Designing a minibinder against a VOC family protein

The surface covered by the binder was a largely nonpolar stretch of beta strands, with a loop at one edge and a few polar side chains nearby. It belonged to a VOC family protein from a Chloroflexota bacterium, and the binder was a helical protein of 63 residues. Every structure and outcome here was computed rather than measured, so take each effect on binding as a prediction.

Target sequence: MKIHGVGQISISVTDVDRAVEFYRDTLGIDFLFQVPGTNPMAFFNCAGTRLYINQPENPEHATGSSVIYFTVDSAHEAAEELKSKGVQLESEPHIIHQTENFTLWMAFFKDPDGNLMSLMSEEGDLMG

Starting binder: SPEEEEVLAQLRRLLELAESGELQPFQVRMALQGVLNYAEEQGVMTEAVRALAQRIREVIEAQ

Predicted complex (target, then binder):
Amino acid sequence: MKIHGVGQISISVTDVDRAVEFYRDTLGIDFLFQVPGTNPMAFFNCAGTRLYINQPENPEHATGSSVIYFTVDSAHEAAEELKSKGVQLESEPHIIHQTENFTLWMAFFKDPDGNLMSLMSEEGDLMG
Amino acid sequence: SPEEEEVLAQLRRLLELAESGELQPFQVRMALQGVLNYAEEQGVMTEAVRALAQRIREVIEAQ
């Protein structure tokens, strides 16, 4: 078996309309399409990666087990923007790894359904 | 009806996404099935809705 990449990432939610508002308006991810009715779903384009928002029939499947790390230019600026939009962070921006010429920042937050996610930014040059 | 107009607008948008490649064929099939289920629930599986759905199927079959 040879895996060629990630085709899409599924995010399970309990309310697709609310999730679309969060991912489109709060996070600013490119919204593509939403299906109404008893089988609601939505699709986003996250800088070339497809995000699939779905509402599983079993509520136990509405919480994810994987964490998405979104790359941003500045974790500090992105965290401030999320807070200004009413998002309570799970953690403030903090250093994960640092060398003389490189710093990796992360800040954690949850979507409206409690799916844990991170803002991730790199400063400097590892090869520097 | 407002429901039929909503369904037709969604199908036109889905056709655009299929033609541009912004959604892959399997994503288009999933979304199409969802829109048609909604159309059935609302009682608006009209000739226009079926024709546009068939156009979408043809586009993704060609890919």

At the start, the binder's first helix lay along the target's L32, F33 and P36, and the loop after it reached F43 and R50. The second helix ran from the target's Q8 and Y52, past F33, to the loop at P36, G37 and T38. Each trial was made from the best design so far and compared with it.

Trial 1. With Q27N/M30P in the second helix, the complex was predicted to form more readily. The binder's Q27 had hydrogen-bonded to the target's Q8 while resting against F43 and R50. The shorter asparagine kept all this and added a hydrogen bond to R50. At position 30, methionine had touched the target's Y52, whereas proline met M41. The added bond was a plausible source of the gain, though the substitutions were not tested apart. Both were carried forward.

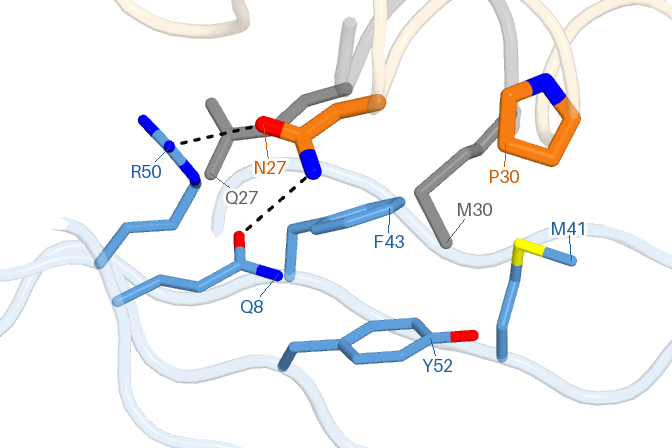
Q27N/M30P near the target's Q8, M41, F43, R50 and Y52, with old side chains gray, new ones orange and target residues blue. Dashes in these pictures mark polar contacts in a single prediction; the description keeps to bonds found in a majority of the models.

Trial 2. E22N/L23M, in the loop between the helices, made the binder less sticky in the prediction. Asparagine removed a negative charge near the target's D30 but only grazed L32. Methionine kept leucine's contact with the target's F43 and also reached L32. Elsewhere, the binder's A31 gained F43 while its P30 lost M41, so a shift in packing may have outweighed the relief of charge repulsion. The pair was dropped.

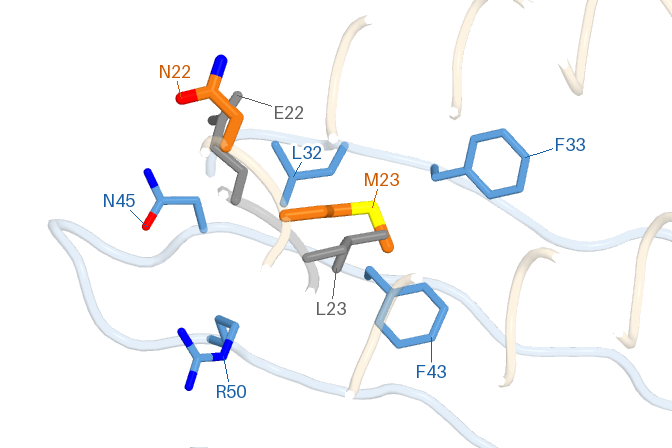
E22N/L23M beside the target's L32, F33, F43 and R50.

Trial 3. For V35A/Y38E, predicted binding deteriorated. The binder's V35 had rested on the target's F33, and its Y38 had covered P36 and G37. Alanine and glutamate hardly reached the target. The second helix thus gave up nonpolar contact, which a new hydrogen bond from the binder's Q10 to the backbone of the target's Q34 apparently could not replace. Neither substitution was kept.

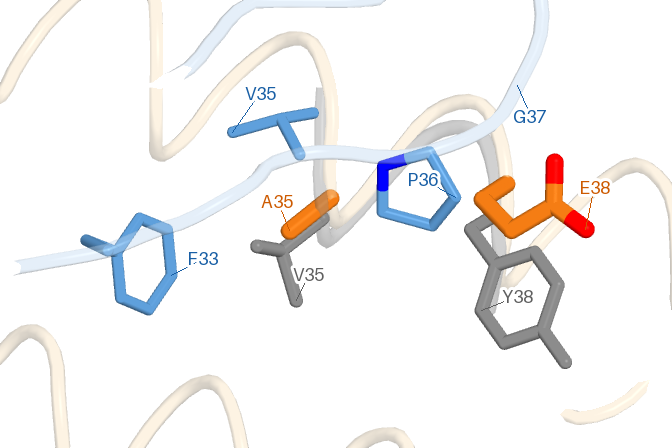
V35A/Y38E facing the target's F33, V35, P36 and G37.

Trial 4. In the Q10L/R13L variant, the modelled interaction was strengthened. Both positions lay on the first helix against the target's F33, with position 10 also touching P36. The leucines preserved those contacts, although arginine's hydrogen bond to the backbone of the target's L32 disappeared. The binder's V35 and E41 also settled against the target's V35 and T38, respectively, and its E22 no longer sat near D30. Leucine probably suited the aromatic ring because it costs less than a polar side chain to remove from water. This became the best design so far, carrying Q27N/M30P/Q10L/R13L.

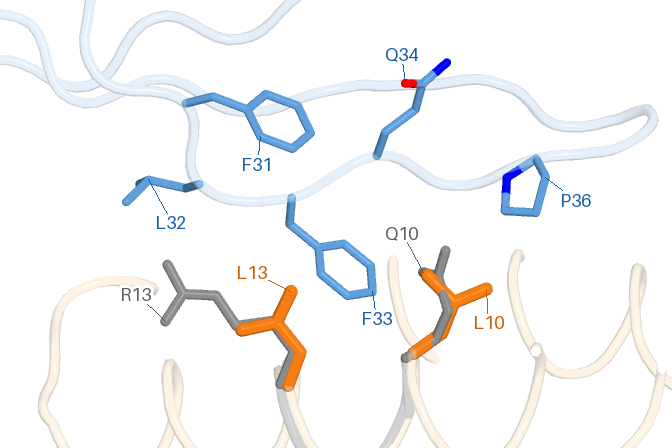
Q10L/R13L along the target's L32, F33, Q34 and P36.

Trial 5. With L10Y/F26E, the complex was expected to form far less readily. Tyrosine still touched the target's F33 and P36, and glutamate made a salt bridge to R50, which phenylalanine had only brushed. Farther along, however, the binder's N37 lost its hydrogen bond to the target's N39, and contacts with the target's V35 and T38 loosened. The salt bridge did not rescue the pair, which was set aside.

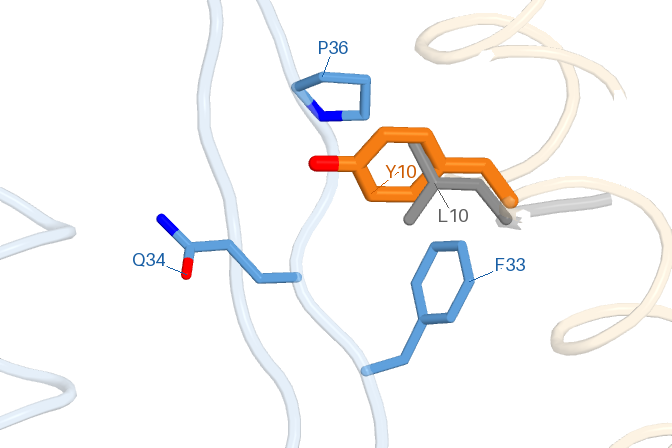
L10Y beside the target's F33, Q34 and P36.

Trial 6. V35L/E41Q rendered the binder less sticky in the model. Leucine touched the target's F33 and V35 as valine had, and glutamine kept glutamate's hydrogen bond to T38. The only contact lost was between the binder's A31 and the target's F33. Perhaps the longer leucine held the helix a little away from that ring. The best design so far stood.

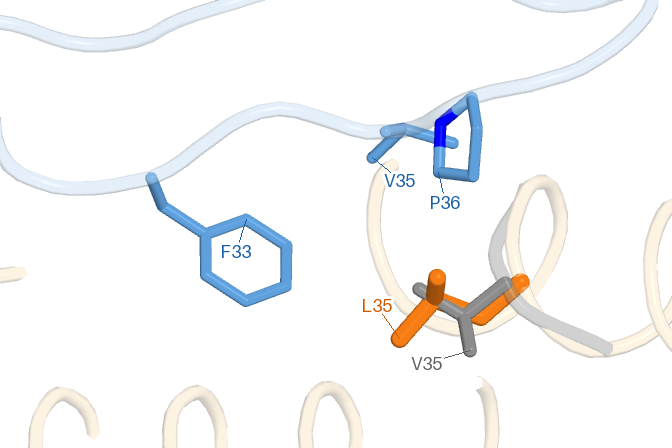
V35L against the target's F33, V35 and P36.

Trial 7. For N27L/N37I, computed binding deteriorated sharply, and the binder could no longer be placed reliably on the target. Its N27 had hydrogen-bonded to the target's Q8 and R50, and its N37 to N39. Leucine and isoleucine side chains cannot make such bonds, so these polar sites probably lost their partners. The pair was discarded.

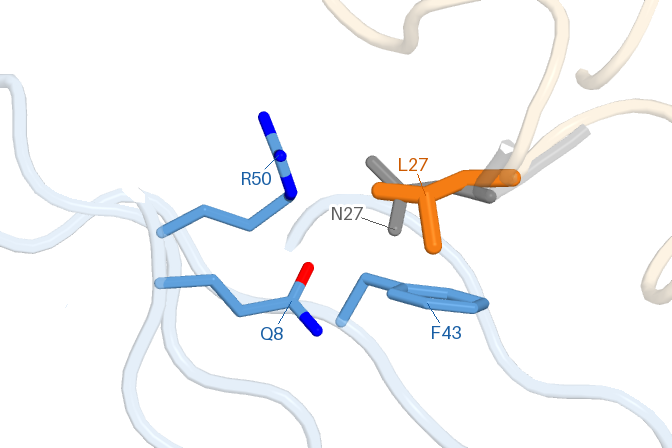
N27L among the target's Q8, F43 and R50.

Trial 8. In the L14V/N27L variant, the predicted interaction was greatly weakened, with no dependable docking position. Valine shortened a side chain that had leaned on the target's F33, and leucine again removed the bonds to Q8 and R50. The recurrence of N27L suggested that position 27 needed a polar group, although it was never changed alone. Neither substitution survived.

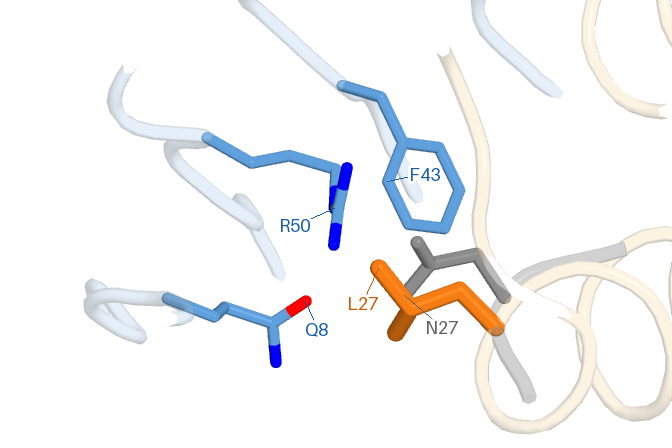
N27L with the target's Q8, F43 and R50 around it.

Trial 9. With L10A/P30M, the complex was predicted to form much less readily. Alanine still met the target's F33 and P36, but offered less surface. The restored methionine touched M41 and Y52, and the binder's E6 and Q24 picked up P36 and R50, respectively. Meanwhile, its N37 and E41 lost their hydrogen bonds to the target's N39 and T38. The binder seemed to have traded its hold on that loop for less useful contacts, and the pair was dropped.

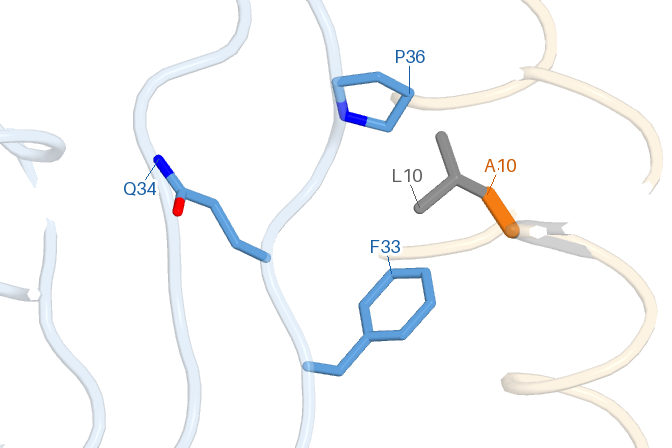
L10A near the target's F33, Q34 and P36.

Trial 10. L23I/A31Y made the modelled binder far less sticky and left its placement uncertain. Its L23 had rested on the target's F43, and its A31 on F33. When a side chain as short as alanine already touches the target, there may be little room for a tyrosine ring. Isoleucine's different branching could also have contributed. Both were rejected.

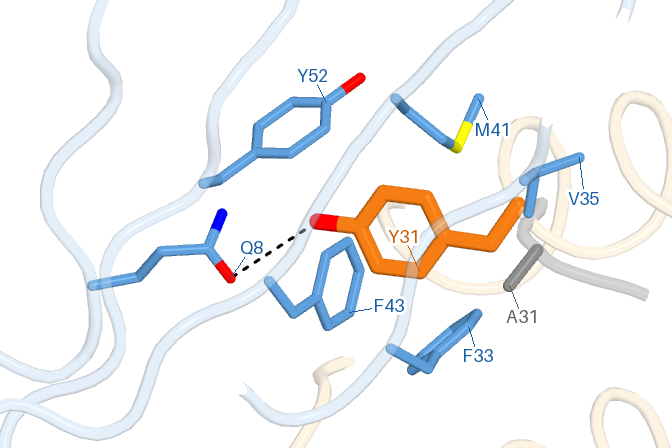
A31Y amid the target's F33, V35, M41, F43 and Y52.

Trial 11. For L17F/P30R, predicted binding declined. Phenylalanine met the target's L32 and F33 just as leucine had, arginine met M41 as proline had, and the binder's E41 gained a hydrogen bond to the backbone of T38. These contacts did not explain the decline, though a charged side chain beside nonpolar M41 may have been costly. The pair was not retained.

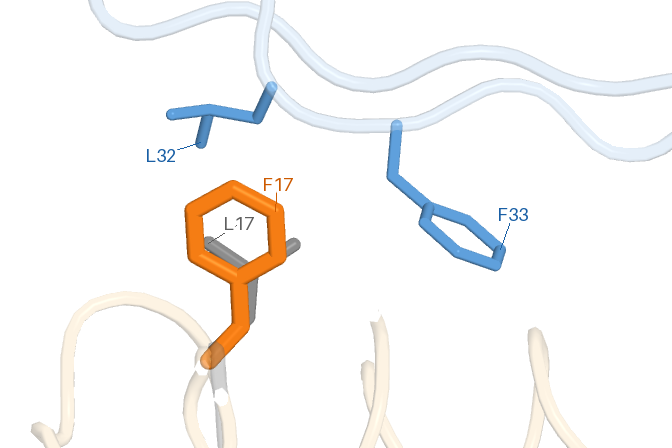
L17F over the target's L32 and F33.

Trial 12. In the Y38L/E41F variant, the computed interaction was weakened. Tyrosine had spanned the target's P36 and G37, but leucine reached only P36. Phenylalanine gave up glutamate's hydrogen bond to T38 and found no lasting partner. The smaller footprint on the target's loop probably accounted for the loss, and the best design so far was unchanged.

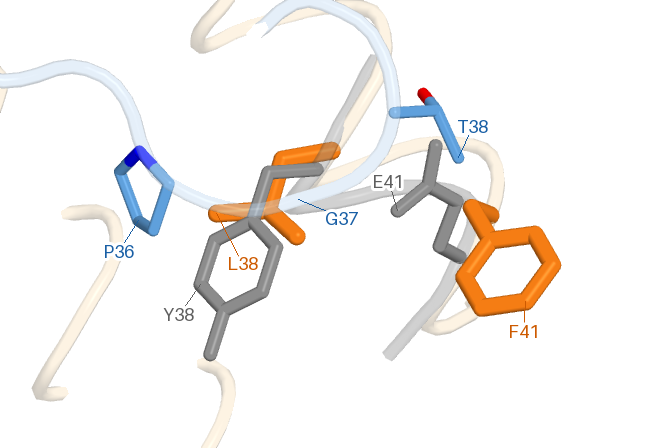
Y38L/E41F along the target's P36, G37 and T38.

Trial 13. With L17W/L23Y, the complex was expected to form far less readily, and no trustworthy arrangement emerged. The binder's L17 had fitted against the target's L32 and F33, and its L23 against F43. Large, rigid rings may have been too much for spaces that leucine already filled. Neither was adopted.

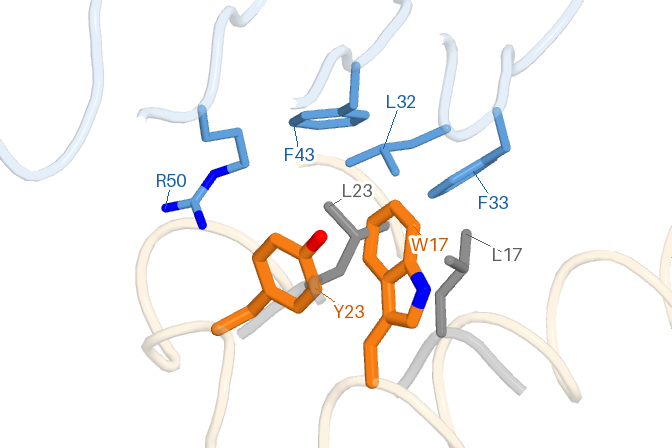
L17W/L23Y next to the target's L32, F33, F43 and R50.

Trial 14. L14I/Y38W left the binder much less sticky in the prediction. Isoleucine still touched the target's F33, and tryptophan still covered P36 and G37, but the surroundings shifted. The binder's L10 moved from P36 to the target's V35, its L17 lost L32, and its P30 lost M41. New contacts from its L23 to F33 and its Q24 to R50 apparently did not compensate. The pair was discarded.

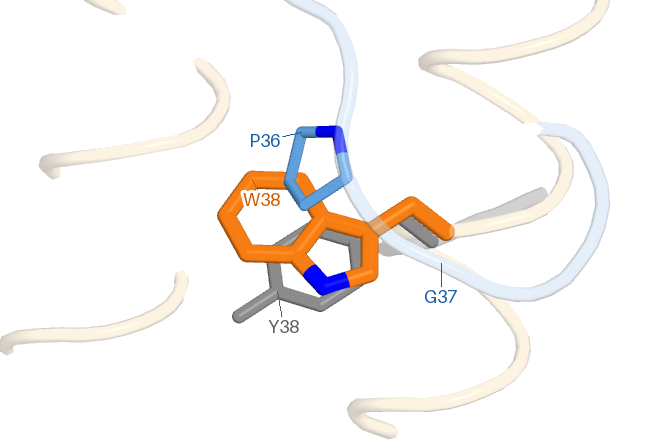
Y38W above the target's P36 and G37.

Trial 15. For L10F/A31K, modelled binding fell steeply, and the binder found no reliable position. Both original side chains had touched the target's F33, with L10 also reaching P36. Phenylalanine added bulk there, while lysine brought length and charge to a close nonpolar contact. Either could have disrupted the fit, and neither was kept.

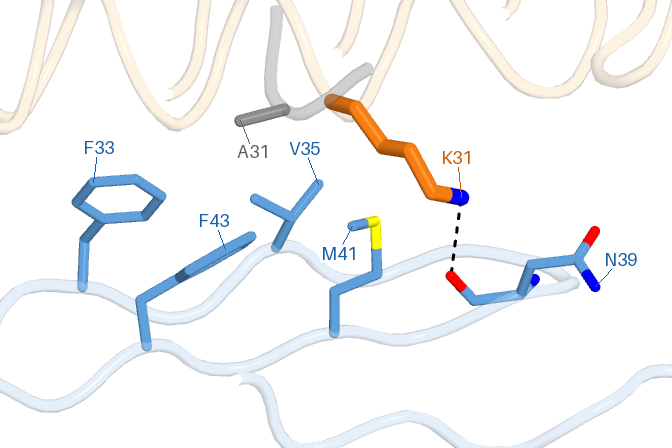
A31K near the target's F33, V35, N39, M41 and F43.

Trial 16. In the A31Y/V35M variant, the predicted interaction was severely weakened, again without a credible placement. These positions lay one helical turn apart, both facing the target's F33, and both side chains grew. Crowding was a reasonable inference, since every variant that enlarged position 31 had lost a reliable fit. The best design so far remained.

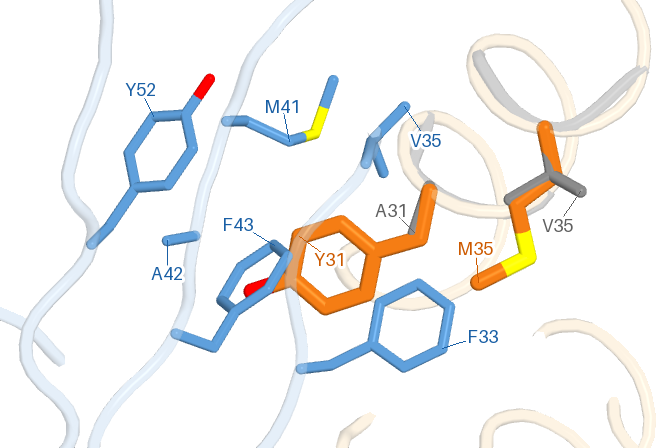
A31Y/V35M laid onto the earlier design's pose, beside the target's F33, V35, M41 and F43.

Trial 17. With V35S/N37L, the complex was predicted to form much less readily. Small, polar serine scarcely reached the target's F33 and V35, where valine had fitted. Leucine lost asparagine's hydrogen bond to N39 and only skimmed the loop. Each site had seemingly received the chemistry that suited the other, and the pair was dropped.

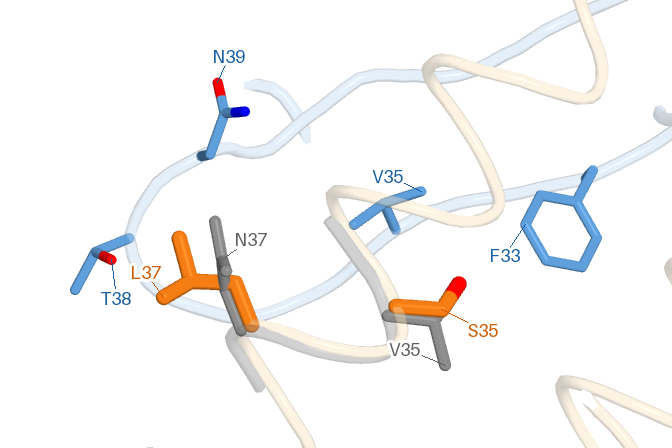
V35S/N37L facing the target's F33, V35, T38 and N39.

Trial 18. L14I/Y38L rendered the binder far less sticky in the model. Isoleucine stayed on the target's F33, while leucine at 38 kept P36 but lost G37. The binder's L10 came away from F33 and P36. As in trial 14, its L17 lost L32, its L23 gained F33, and its Q24 bonded to R50. The repeated shift suggested that isoleucine, which branches close to the backbone, reseated the first helix. This pair was also set aside.

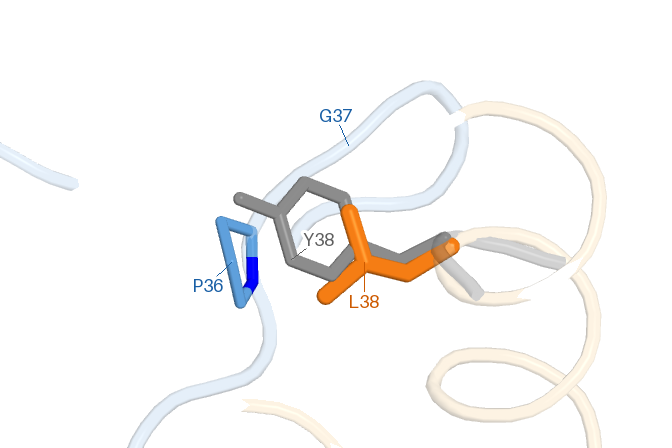
Y38L beside the target's P36 and G37.

The best design overall came from trial 4 and carried Q10L/R13L/Q27N/M30P. It was predicted to bind far better than the starting design, with a confidently modelled interface.

Final binder: SPEEEEVLALLRLLLELAESGELQPFNVRPALQGVLNYAEEQGVMTEAVRALAQRIREVIEAQ

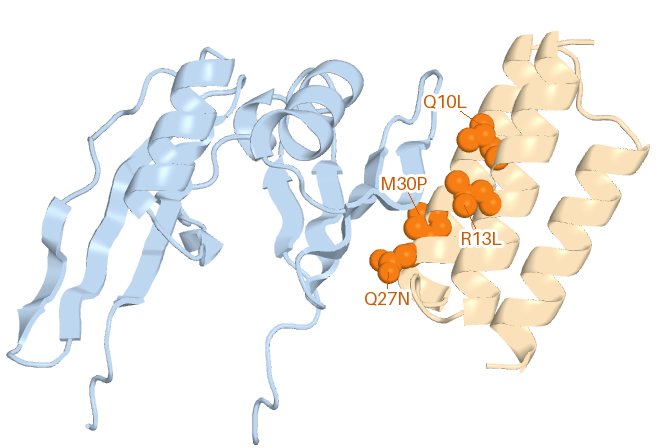
The whole final complex, with the target pale blue, the binder pale orange and the side chains that differ from the start as orange spheres.

So what did this target want? Because substitutions came in pairs, each preference was an inference. Above all, the predictions favored a close nonpolar fit around the target's F33: leucines at binder positions 10, 13, 14 and 17, a small alanine at 31 and a medium-sized valine at 35. Around that core they favored leucine at 23 against F43, proline at 30 against M41, and tyrosine at 38 across P36 and G37. At the edges they favored hydrogen-bonding side chains, with the binder's N27 meeting Q8 and R50, its N37 meeting N39, and its E41 meeting T38.

The predictions disfavored variants with added bulk at 31, aromatic rings at 10, 17 or 23, valine or isoleucine at 14, a smaller or longer side chain at 35, or a replacement for tyrosine at 38. They also went against nonpolar replacements at 27, 37 and 41. A new contact was of little predicted value when the fit loosened elsewhere.